An exposed phenylalanine stands out on this target: it sits in a loop between lysines, a greasy aromatic ring that a binder can cover. Around it, the site combines a short stretch at the start of the chain, part of a central helix, and the last helix, whose end carries acidic residues beside hydrophobic ones. The target is a bacterial protein annotated as containing a DUF4037 domain, and the binder is an antibody Fv. The structures described here are models, and the binding outcomes are computational estimates drawn from predicted interfaces; none of it has been measured.

Target sequence: MKNFRLLTGNLPSYDKQILKALNRGDLVSVNHRISAFIESYFDIIFAVNELTHPGEKRMIDYAKEHAKFLPKDFEENMNELLSSIGSNINDVENNLKTIIKNLEDII

Starting binder, heavy and light chains: VH: EVQLVESGGGLVRPGRSLRLSCTVSGFGNVIGRISWVRQAPGKGLEWISFIQSKSYGGTKEYAASVKGRFTISRDDSKNIAYLQMNSLKTEDTAVYYCTRDTKYYSEDGSLYIMRVWGQGTTVTVSS VL: DIQMTQSPSSLSASVGDRVTITCRTSQDIRTLLAWYQQKPGKAPKLLIFDASTLMTGVPSRFSGSGSGTVFTLTISSLQPEDFAAYYCQQAYTTRYTFGQGTRLEIK

Folding the sequences together gives this model.
Amino acid sequence: MKNFRLLTGNLPSYDKQILKALNRGDLVSVNHRISAFIESYFDIIFAVNELTHPGEKRMIDYAKEHAKFLPKDFEENMNELLSSIGSNINDVENNLKTIIKNLEDII
Amino acid sequence: EVQLVESGGGLVRPGRSLRLSCTVSGFGNVIGRISWVRQAPGKGLEWISFIQSKSYGGTKEYAASVKGRFTISRDDSKNIAYLQMNSLKTEDTAVYYCTRDTKYYSEDGSLYIMRVWGQGTTVTVSS
Amino acid sequence: DIQMTQSPSSLSASVGDRVTITCRTSQDIRTLLAWYQQKPGKAPKLLIFDASTLMTGVPSRFSGSGSGTVFTLTISSLQPEDFAAYYCQQAYTTRYTFGQGTRLEIK
């Protein structure tokens, strides 16, 4: 379901779940919550662009090729988020804020 | 998809006030950046105001024709943007549309485009 | 504020005709211009943004061109559904402005 509030909001959203798991050092949980975040993130991008979702294979390349409306720096943002398991929590928090802001811009 | 519904239009006397609402739905009811555009009977489009998303500090801008009389605001918990229209004049008679503005990154810079429009609500200012 | 002047203000044409509408701006706005179509009783619909980029679902008979201070919207082979009002709009400054509109009627 294309729902921005899964990424961020007042209830436990994926951004808050990622930060909470990072704070307690639970790297397996961090990985699971980042995957859920990315799934919802791309669901929104494909919906904004009226694209049929290609499945999980090569989502970045597909979006680059077919989407007219992409978040600023989306590829760099996704690569950085995927590499953030075990990273400094402040860096991850700042990256998530940037990712969410840039996605909101194109909705 | 994003949908916008305006409400609050009606008939009012000059000098009075009216508040319009723009209710946003879709994508978990993200408001984002909202503009108001009006169209007087038989006339063209006139942009009148925007309010930025909270991510940009909720900054506002107004067309000269309404600055000082109109106030745009937002309530993100209700997914509503408002246009408070004070000191109404007969020339404010129009259909009022709200838009959800989308940011696009061009080679020549970035711009906001009025991608999604509501159906409009009619304001008539008459003695 | 940036002045936007459309020409012609109104025009009659037949199905199949090539139609060109011009938008002139009072200052250089680079390519930061959009075109809208509006049918009677309906909200405007975005056709073209960034001077020449077609919105998803807009027929390829529509095209936009220009940069700086002169922009054109062209319909290469007019169809019955294209009879509408057309507006240009600059997105260069924070106080957006529209052209006065062009009303396209069937001959």

Binder residues carry the prefix H: or L: and are numbered sequentially along each chain; residues without a prefix belong to the target. The phenylalanine is F69. In the starting model, H:T102, H:Y104, H:I113, H:R115, L:F49 and L:M55 pack against it. H:F27 fills a second hydrophobic patch formed by K2, I44, A47, V48 and I107, while H:R100, H:K103 and H:Y56 work along the last helix and its end. This binder is the first template.

The first design carries H:R100Y + H:Y104N, both in CDR-H3. In the template, the side chain of H:R100 hydrogen-bonds to the backbone of E104 and I107 and packs on I107, and H:Y104 packs on F69. Predicted affinity is far lower, and the template stands. The model no longer places this design confidently on the site, so no new contacts can be read. The loss of arginine's long, charged side chain and of an aromatic ring may both contribute, but the pair doesn't separate them.

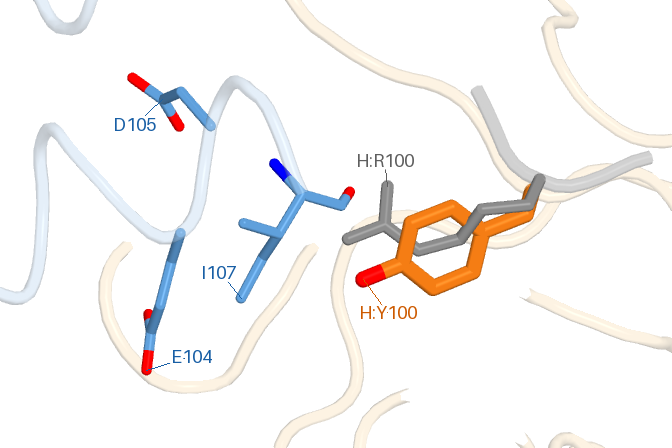
H:R100Y in close-up, with the old side chain in gray, the new one in orange and the target's E104, D105 and I107 in blue. The close-ups each come from a single predicted structure, whose polar contacts are dashed; the text follows the consensus of the predictions, so the two can differ.

The light chain changes next, with L:F49H + L:M55I. L:F49 is a framework residue and L:M55 lies in CDR-L2; both pack on F69. The pair is predicted to be strongly harmful, and the template is kept. Again the binding pose is lost. Histidine is more polar than phenylalanine, which probably suits F69 less well, although the part played by L:M55I remains unknown.

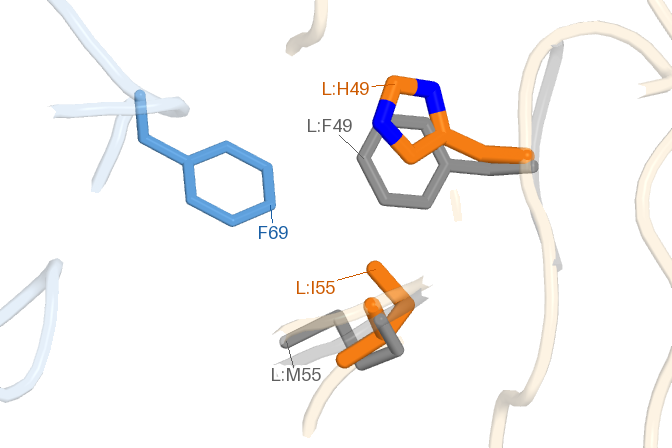
L:F49H and L:M55I laid onto the earlier design's pose, with the target's F69.

The third design, H:I113K + L:F49L, alters two more residues that pack on F69, one from each chain. It is expected to reduce affinity greatly, so neither mutation is carried forward. No reliable arrangement of the complex emerges. A charged lysine is a poor match for a greasy ring, and leucine lacks the aromatic face of phenylalanine; either could be to blame.

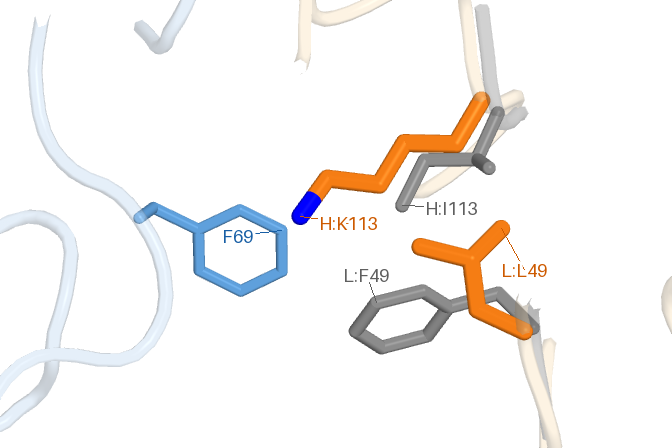
H:I113K and L:F49L laid onto the earlier design's pose, with the target's F69.

H:F27L is tested alone. H:F27, in CDR-H1, packs on K2, I44, A47, V48 and I107, and its backbone pairs with that of F4. The mutation is predicted to be harmless, with affinity about unchanged, and the template stays as it is. H:L27 keeps the backbone bond to F4 but packs only on K2. So much lost packing would suggest a penalty, and the contacts don't explain why none is predicted.

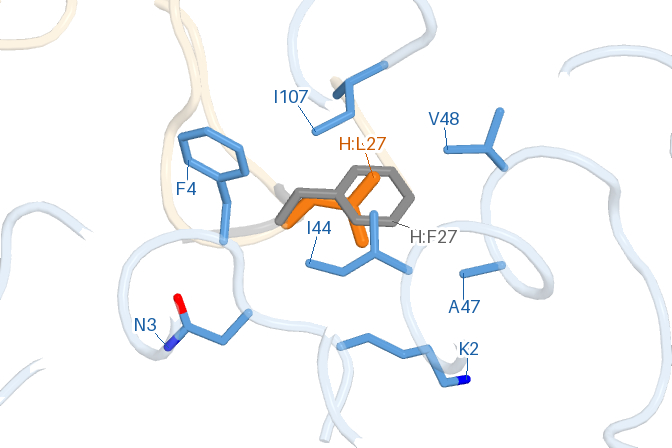
H:F27L in close-up, with the target's K2, N3, F4, I44, A47, V48 and I107.

L:Y96W exchanges one large aromatic residue for another in CDR-L3, at a position where the tyrosine has no steady contact with the target. Predicted affinity is higher, and L:W96 joins the template. The tryptophan has no steady target contact either, so the interface offers no direct reason for the gain.

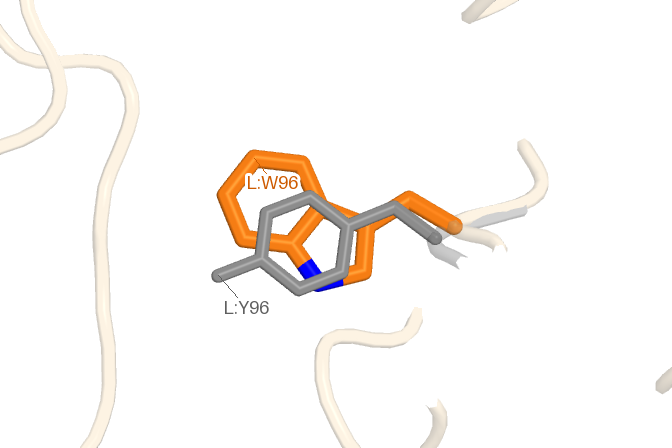
L:Y96W in close-up, where no target residue is close enough to be drawn.

The next design combines H:N29G in CDR-H1 with H:Y105V in CDR-H3. In the current template H:N29 makes only a slight contact with R5, whereas H:Y105 packs on K72 and I106 and hydrogen-bonds to D105. Together the mutations are expected to enhance affinity, and both enter the template. The backbone of H:G29 now hydrogen-bonds to R5, and H:V105 still packs on K72. The tyrosine's bond to D105 is gone, but H:K103 gains a salt bridge to that same acid, while H:R115 no longer packs on V48. The new pairing of opposite charges may offset what the tyrosine gave up; which mutation matters more is not resolved.

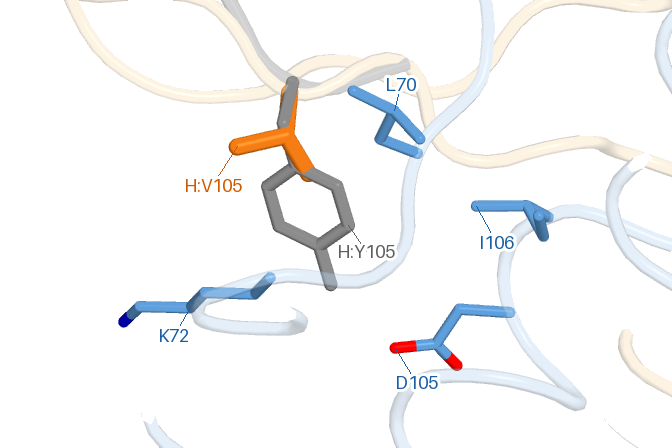
H:Y105V in close-up, with the target's L70, K72, D105 and I106.

H:F27W + H:Y104H returns to both hydrophobic patches. H:F27 makes the contacts already described, and H:Y104 now packs on K68 as well as F69. This design is predicted to be badly harmful, and the template is retained. H:W27 keeps every listed contact of the phenylalanine. H:H104, by contrast, hydrogen-bonds to the backbone of K68 but no longer packs on F69. The contacts therefore point towards position 104, where a smaller, more polar ring seems a poor substitute, though the pairing leaves some doubt.

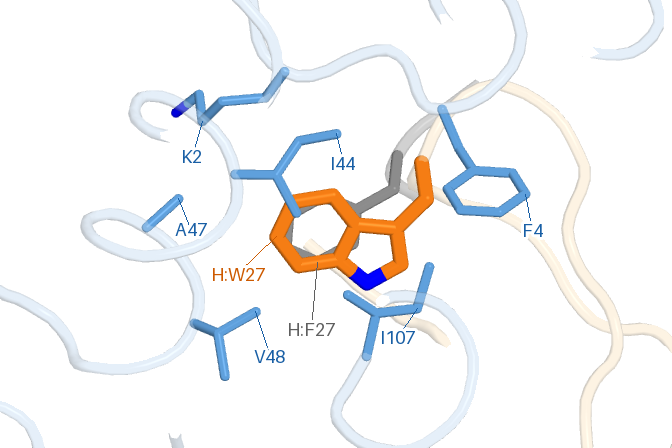
H:F27W in close-up, with the target's K2, F4, I44, A47, V48 and I107.

In H:R100E + H:I113L, the first mutation replaces the arginine that bonds to the backbone of E104 and I107, and the second replaces the isoleucine packed on F69. Predicted affinity falls by a wide margin, leaving the template unchanged. The model gives no dependable pose. Glutamate reverses the charge at position 100 and would sit near the acidic E104 and D105, a likely source of repulsion; isoleucine to leucine is a much milder change, but it isn't tested alone.

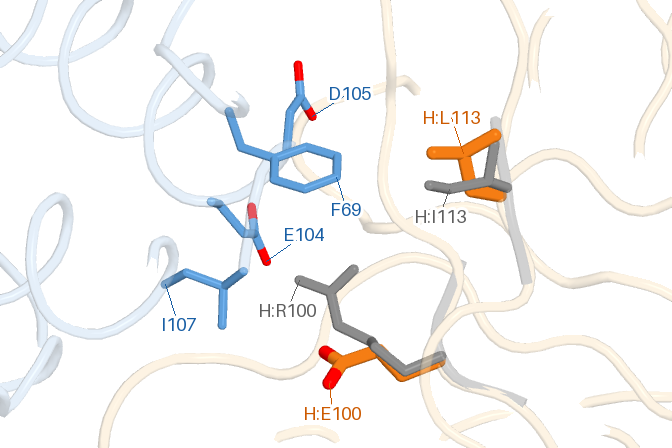
H:R100E and H:I113L laid onto the earlier design's pose, with the target's F69, E104, D105 and I107.

H:R100G + H:K103R touches the same arginine along with H:K103, which packs on D105, pairs with it backbone to backbone, and forms the salt bridge. The combination is expected to reduce affinity severely, and the template keeps both original residues. Once more the complex can't be placed with confidence. Glycine has no side chain to replace the arginine's bonds, whereas arginine at 103 at least preserves the positive charge, so H:R100G is the likelier culprit, without proof.

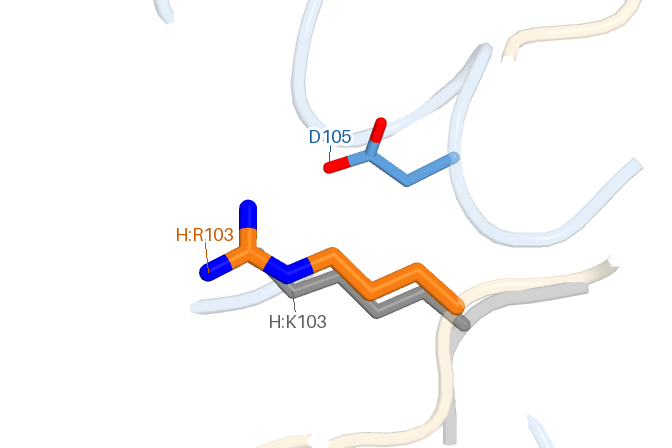
H:K103R laid onto the earlier design's pose, with the target's D105.

H:V30G is a single mutation in CDR-H1. H:V30 packs on F4, E104 and I107. The change is predicted to be very harmful, and valine remains in the template. The predicted pose dissolves. As this mutation stands alone, the effect belongs to it, and the probable reason is the loss of a small hydrophobic side chain between F4 and I107.

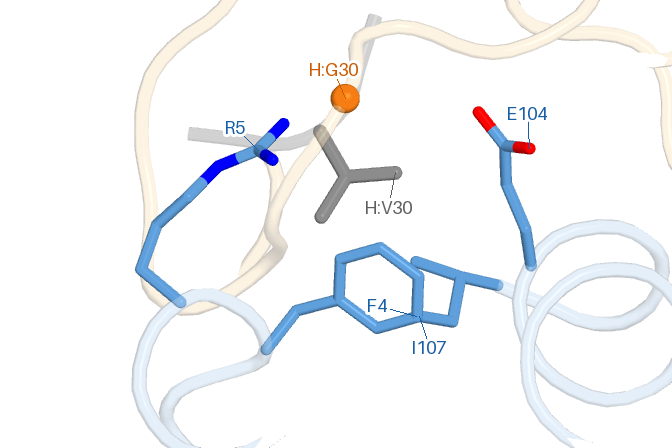
H:V30G laid onto the earlier design's pose, with the target's F4, R5, E104 and I107.

H:I34V + H:Y112W pairs a CDR-H1 residue that has no steady target contact with a CDR-H3 tyrosine that only grazes D105. This design is predicted to be helpful, and both mutations are carried forward. H:V34 still has no steady contact, but H:W112 now packs on D105. The larger aromatic side chain may account for the gain, although a contribution from H:I34V can't be excluded.

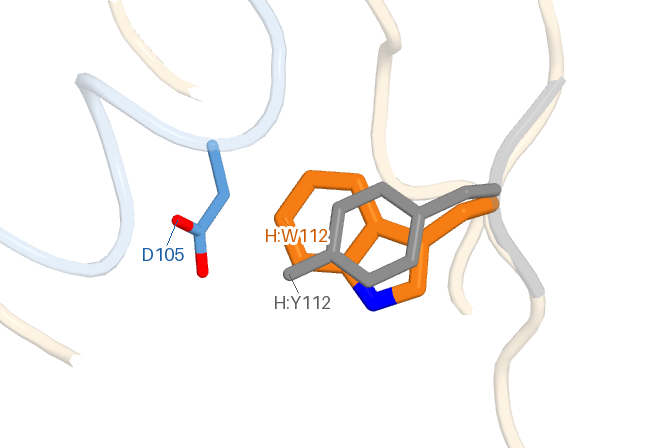
H:Y112W in close-up, with the target's D105.

H:S53L + H:D101G changes two residues at the edge of the interface: H:S53, in CDR-H2, lightly touches E104, and H:D101, in CDR-H3, lightly touches D105 and I107. Predicted affinity is essentially the same, so the template does not change. H:L53 packs on E104, and H:G101 keeps its light contacts. Elsewhere, H:Y56 gains a hydrogen bond to K101 and H:R115 packs on V48, but H:V2 loses its packing on I107, H:R100 its bond to the backbone of E104, and H:T102 its bond to the backbone of I107. These gains and losses may roughly cancel.

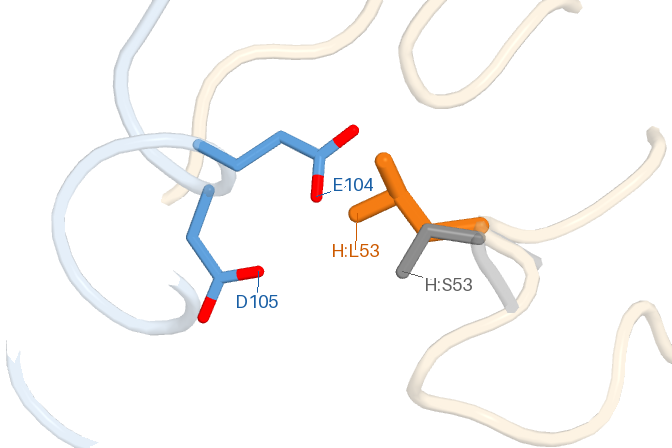
H:S53L in close-up, with the target's E104 and D105.

In H:F27H + H:Y56L, the first mutation alters the residue filling the hydrophobic patch. The second replaces a CDR-H2 tyrosine that packs on K101 and D105 and hydrogen-bonds to D105. The design is predicted to be heavily harmful, and neither change is kept. It has no trustworthy pose. Histidine is more polar than the patch it would face, and leucine can't form the tyrosine's hydrogen bond; the blame can't be divided.

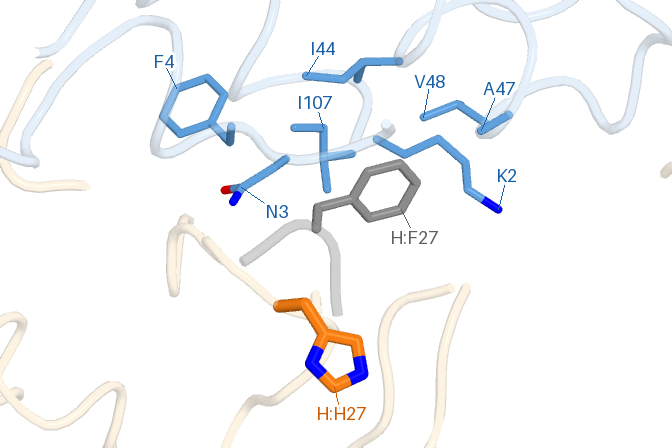
H:F27H laid onto the earlier design's pose, with the target's K2, N3, F4, I44, A47, V48 and I107.

H:Y104G isolates the tyrosine that packs on K68 and F69. Predicted affinity is far lower, and H:Y104 stays. Only a faint contact with F69 remains, and H:V105 also loses its packing on K72. Removing the whole aromatic side chain probably uncovers F69, and here no second mutation clouds the reading.

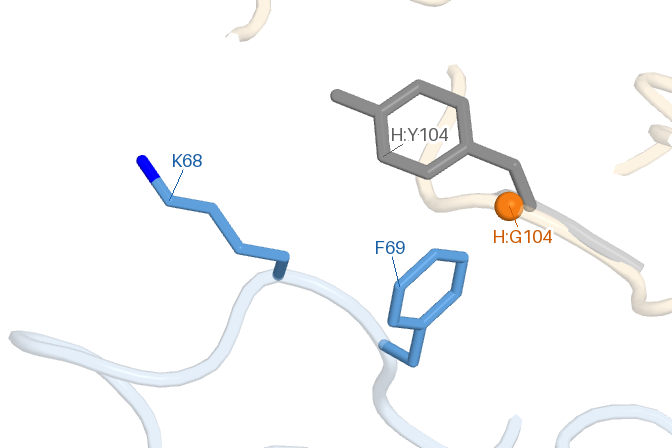
H:Y104G in close-up, with the target's K68 and F69.

The last design, H:Y56L + L:F49W, brings back the leucine at 56 and puts a larger aromatic residue at L:49, where phenylalanine packs on K68 and F69. It is expected to reduce affinity sharply, and the template is final as it stands. No confident placement is found. The lost hydrogen bond to D105 is one plausible cause, and a tryptophan too bulky for its place is another.

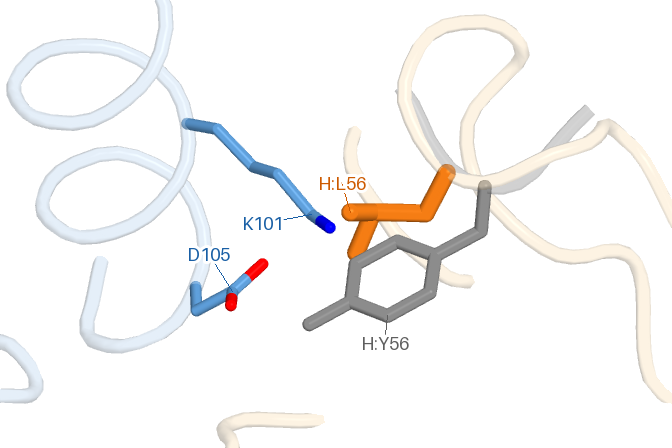
H:Y56L laid onto the earlier design's pose, with the target's K101 and D105.

The best design is therefore the template reached with H:I34V + H:Y112W. It differs from the starting binder by L:Y96W, H:N29G, H:Y105V, H:I34V and H:Y112W, and its predicted affinity is far higher than the start's.

Final binder, heavy and light chains: VH: EVQLVESGGGLVRPGRSLRLSCTVSGFGGVIGRVSWVRQAPGKGLEWISFIQSKSYGGTKEYAASVKGRFTISRDDSKNIAYLQMNSLKTEDTAVYYCTRDTKYVSEDGSLWIMRVWGQGTTVTVSS VL: DIQMTQSPSSLSASVGDRVTITCRTSQDIRTLLAWYQQKPGKAPKLLIFDASTLMTGVPSRFSGSGSGTVFTLTISSLQPEDFAAYYCQQAYTTRWTFGQGTRLEIK

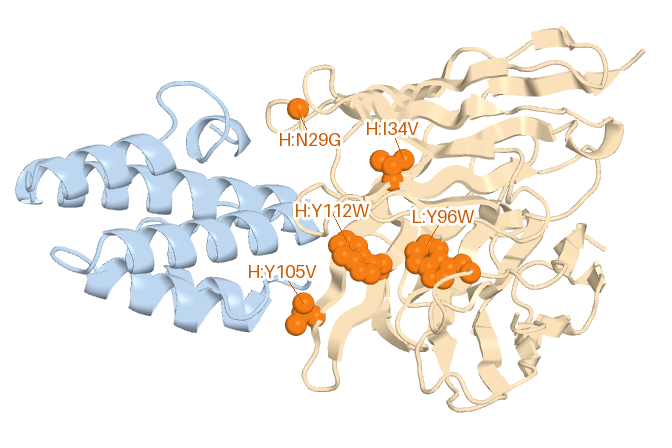
The whole final complex, with the target in pale blue, the binder in pale orange and the side chains that differ from the start as orange spheres.

Taken together, the predictions favor a binder that covers F69 with hydrophobic and aromatic side chains from both chains. H:Y104 is the firmest case, since glycine alone is predicted to be very harmful there, and asparagine and histidine fare no better in pairs. L:F49 is best left as phenylalanine: histidine, leucine and tryptophan all appear in failing designs, though never alone. H:I113 also looks worth keeping, on weaker evidence.

At the end of the last helix, the predictions favor a long, positively charged side chain at H:100 that can reach the backbone of E104 and I107; tyrosine, glutamate and glycine all coincide with large losses, always beside another mutation. Near D105, a positive charge at H:103, tyrosine at H:56 and tryptophan at H:112 fit the best model, but none is tested in isolation. H:V30 should keep its small hydrophobic side chain, as glycine alone is predicted to be costly. The patch around I44 and V48 appears more forgiving, since leucine is tolerated at H:27, while histidine there remains doubtful.

What to avoid, then, is stripping side chains from H:30 or H:104, placing polar or charged groups against F69, and giving up the arginine at H:100. The gain from L:Y96W is a reminder that a position without steady target contact can still matter in the predictions, for reasons the contacts don't show.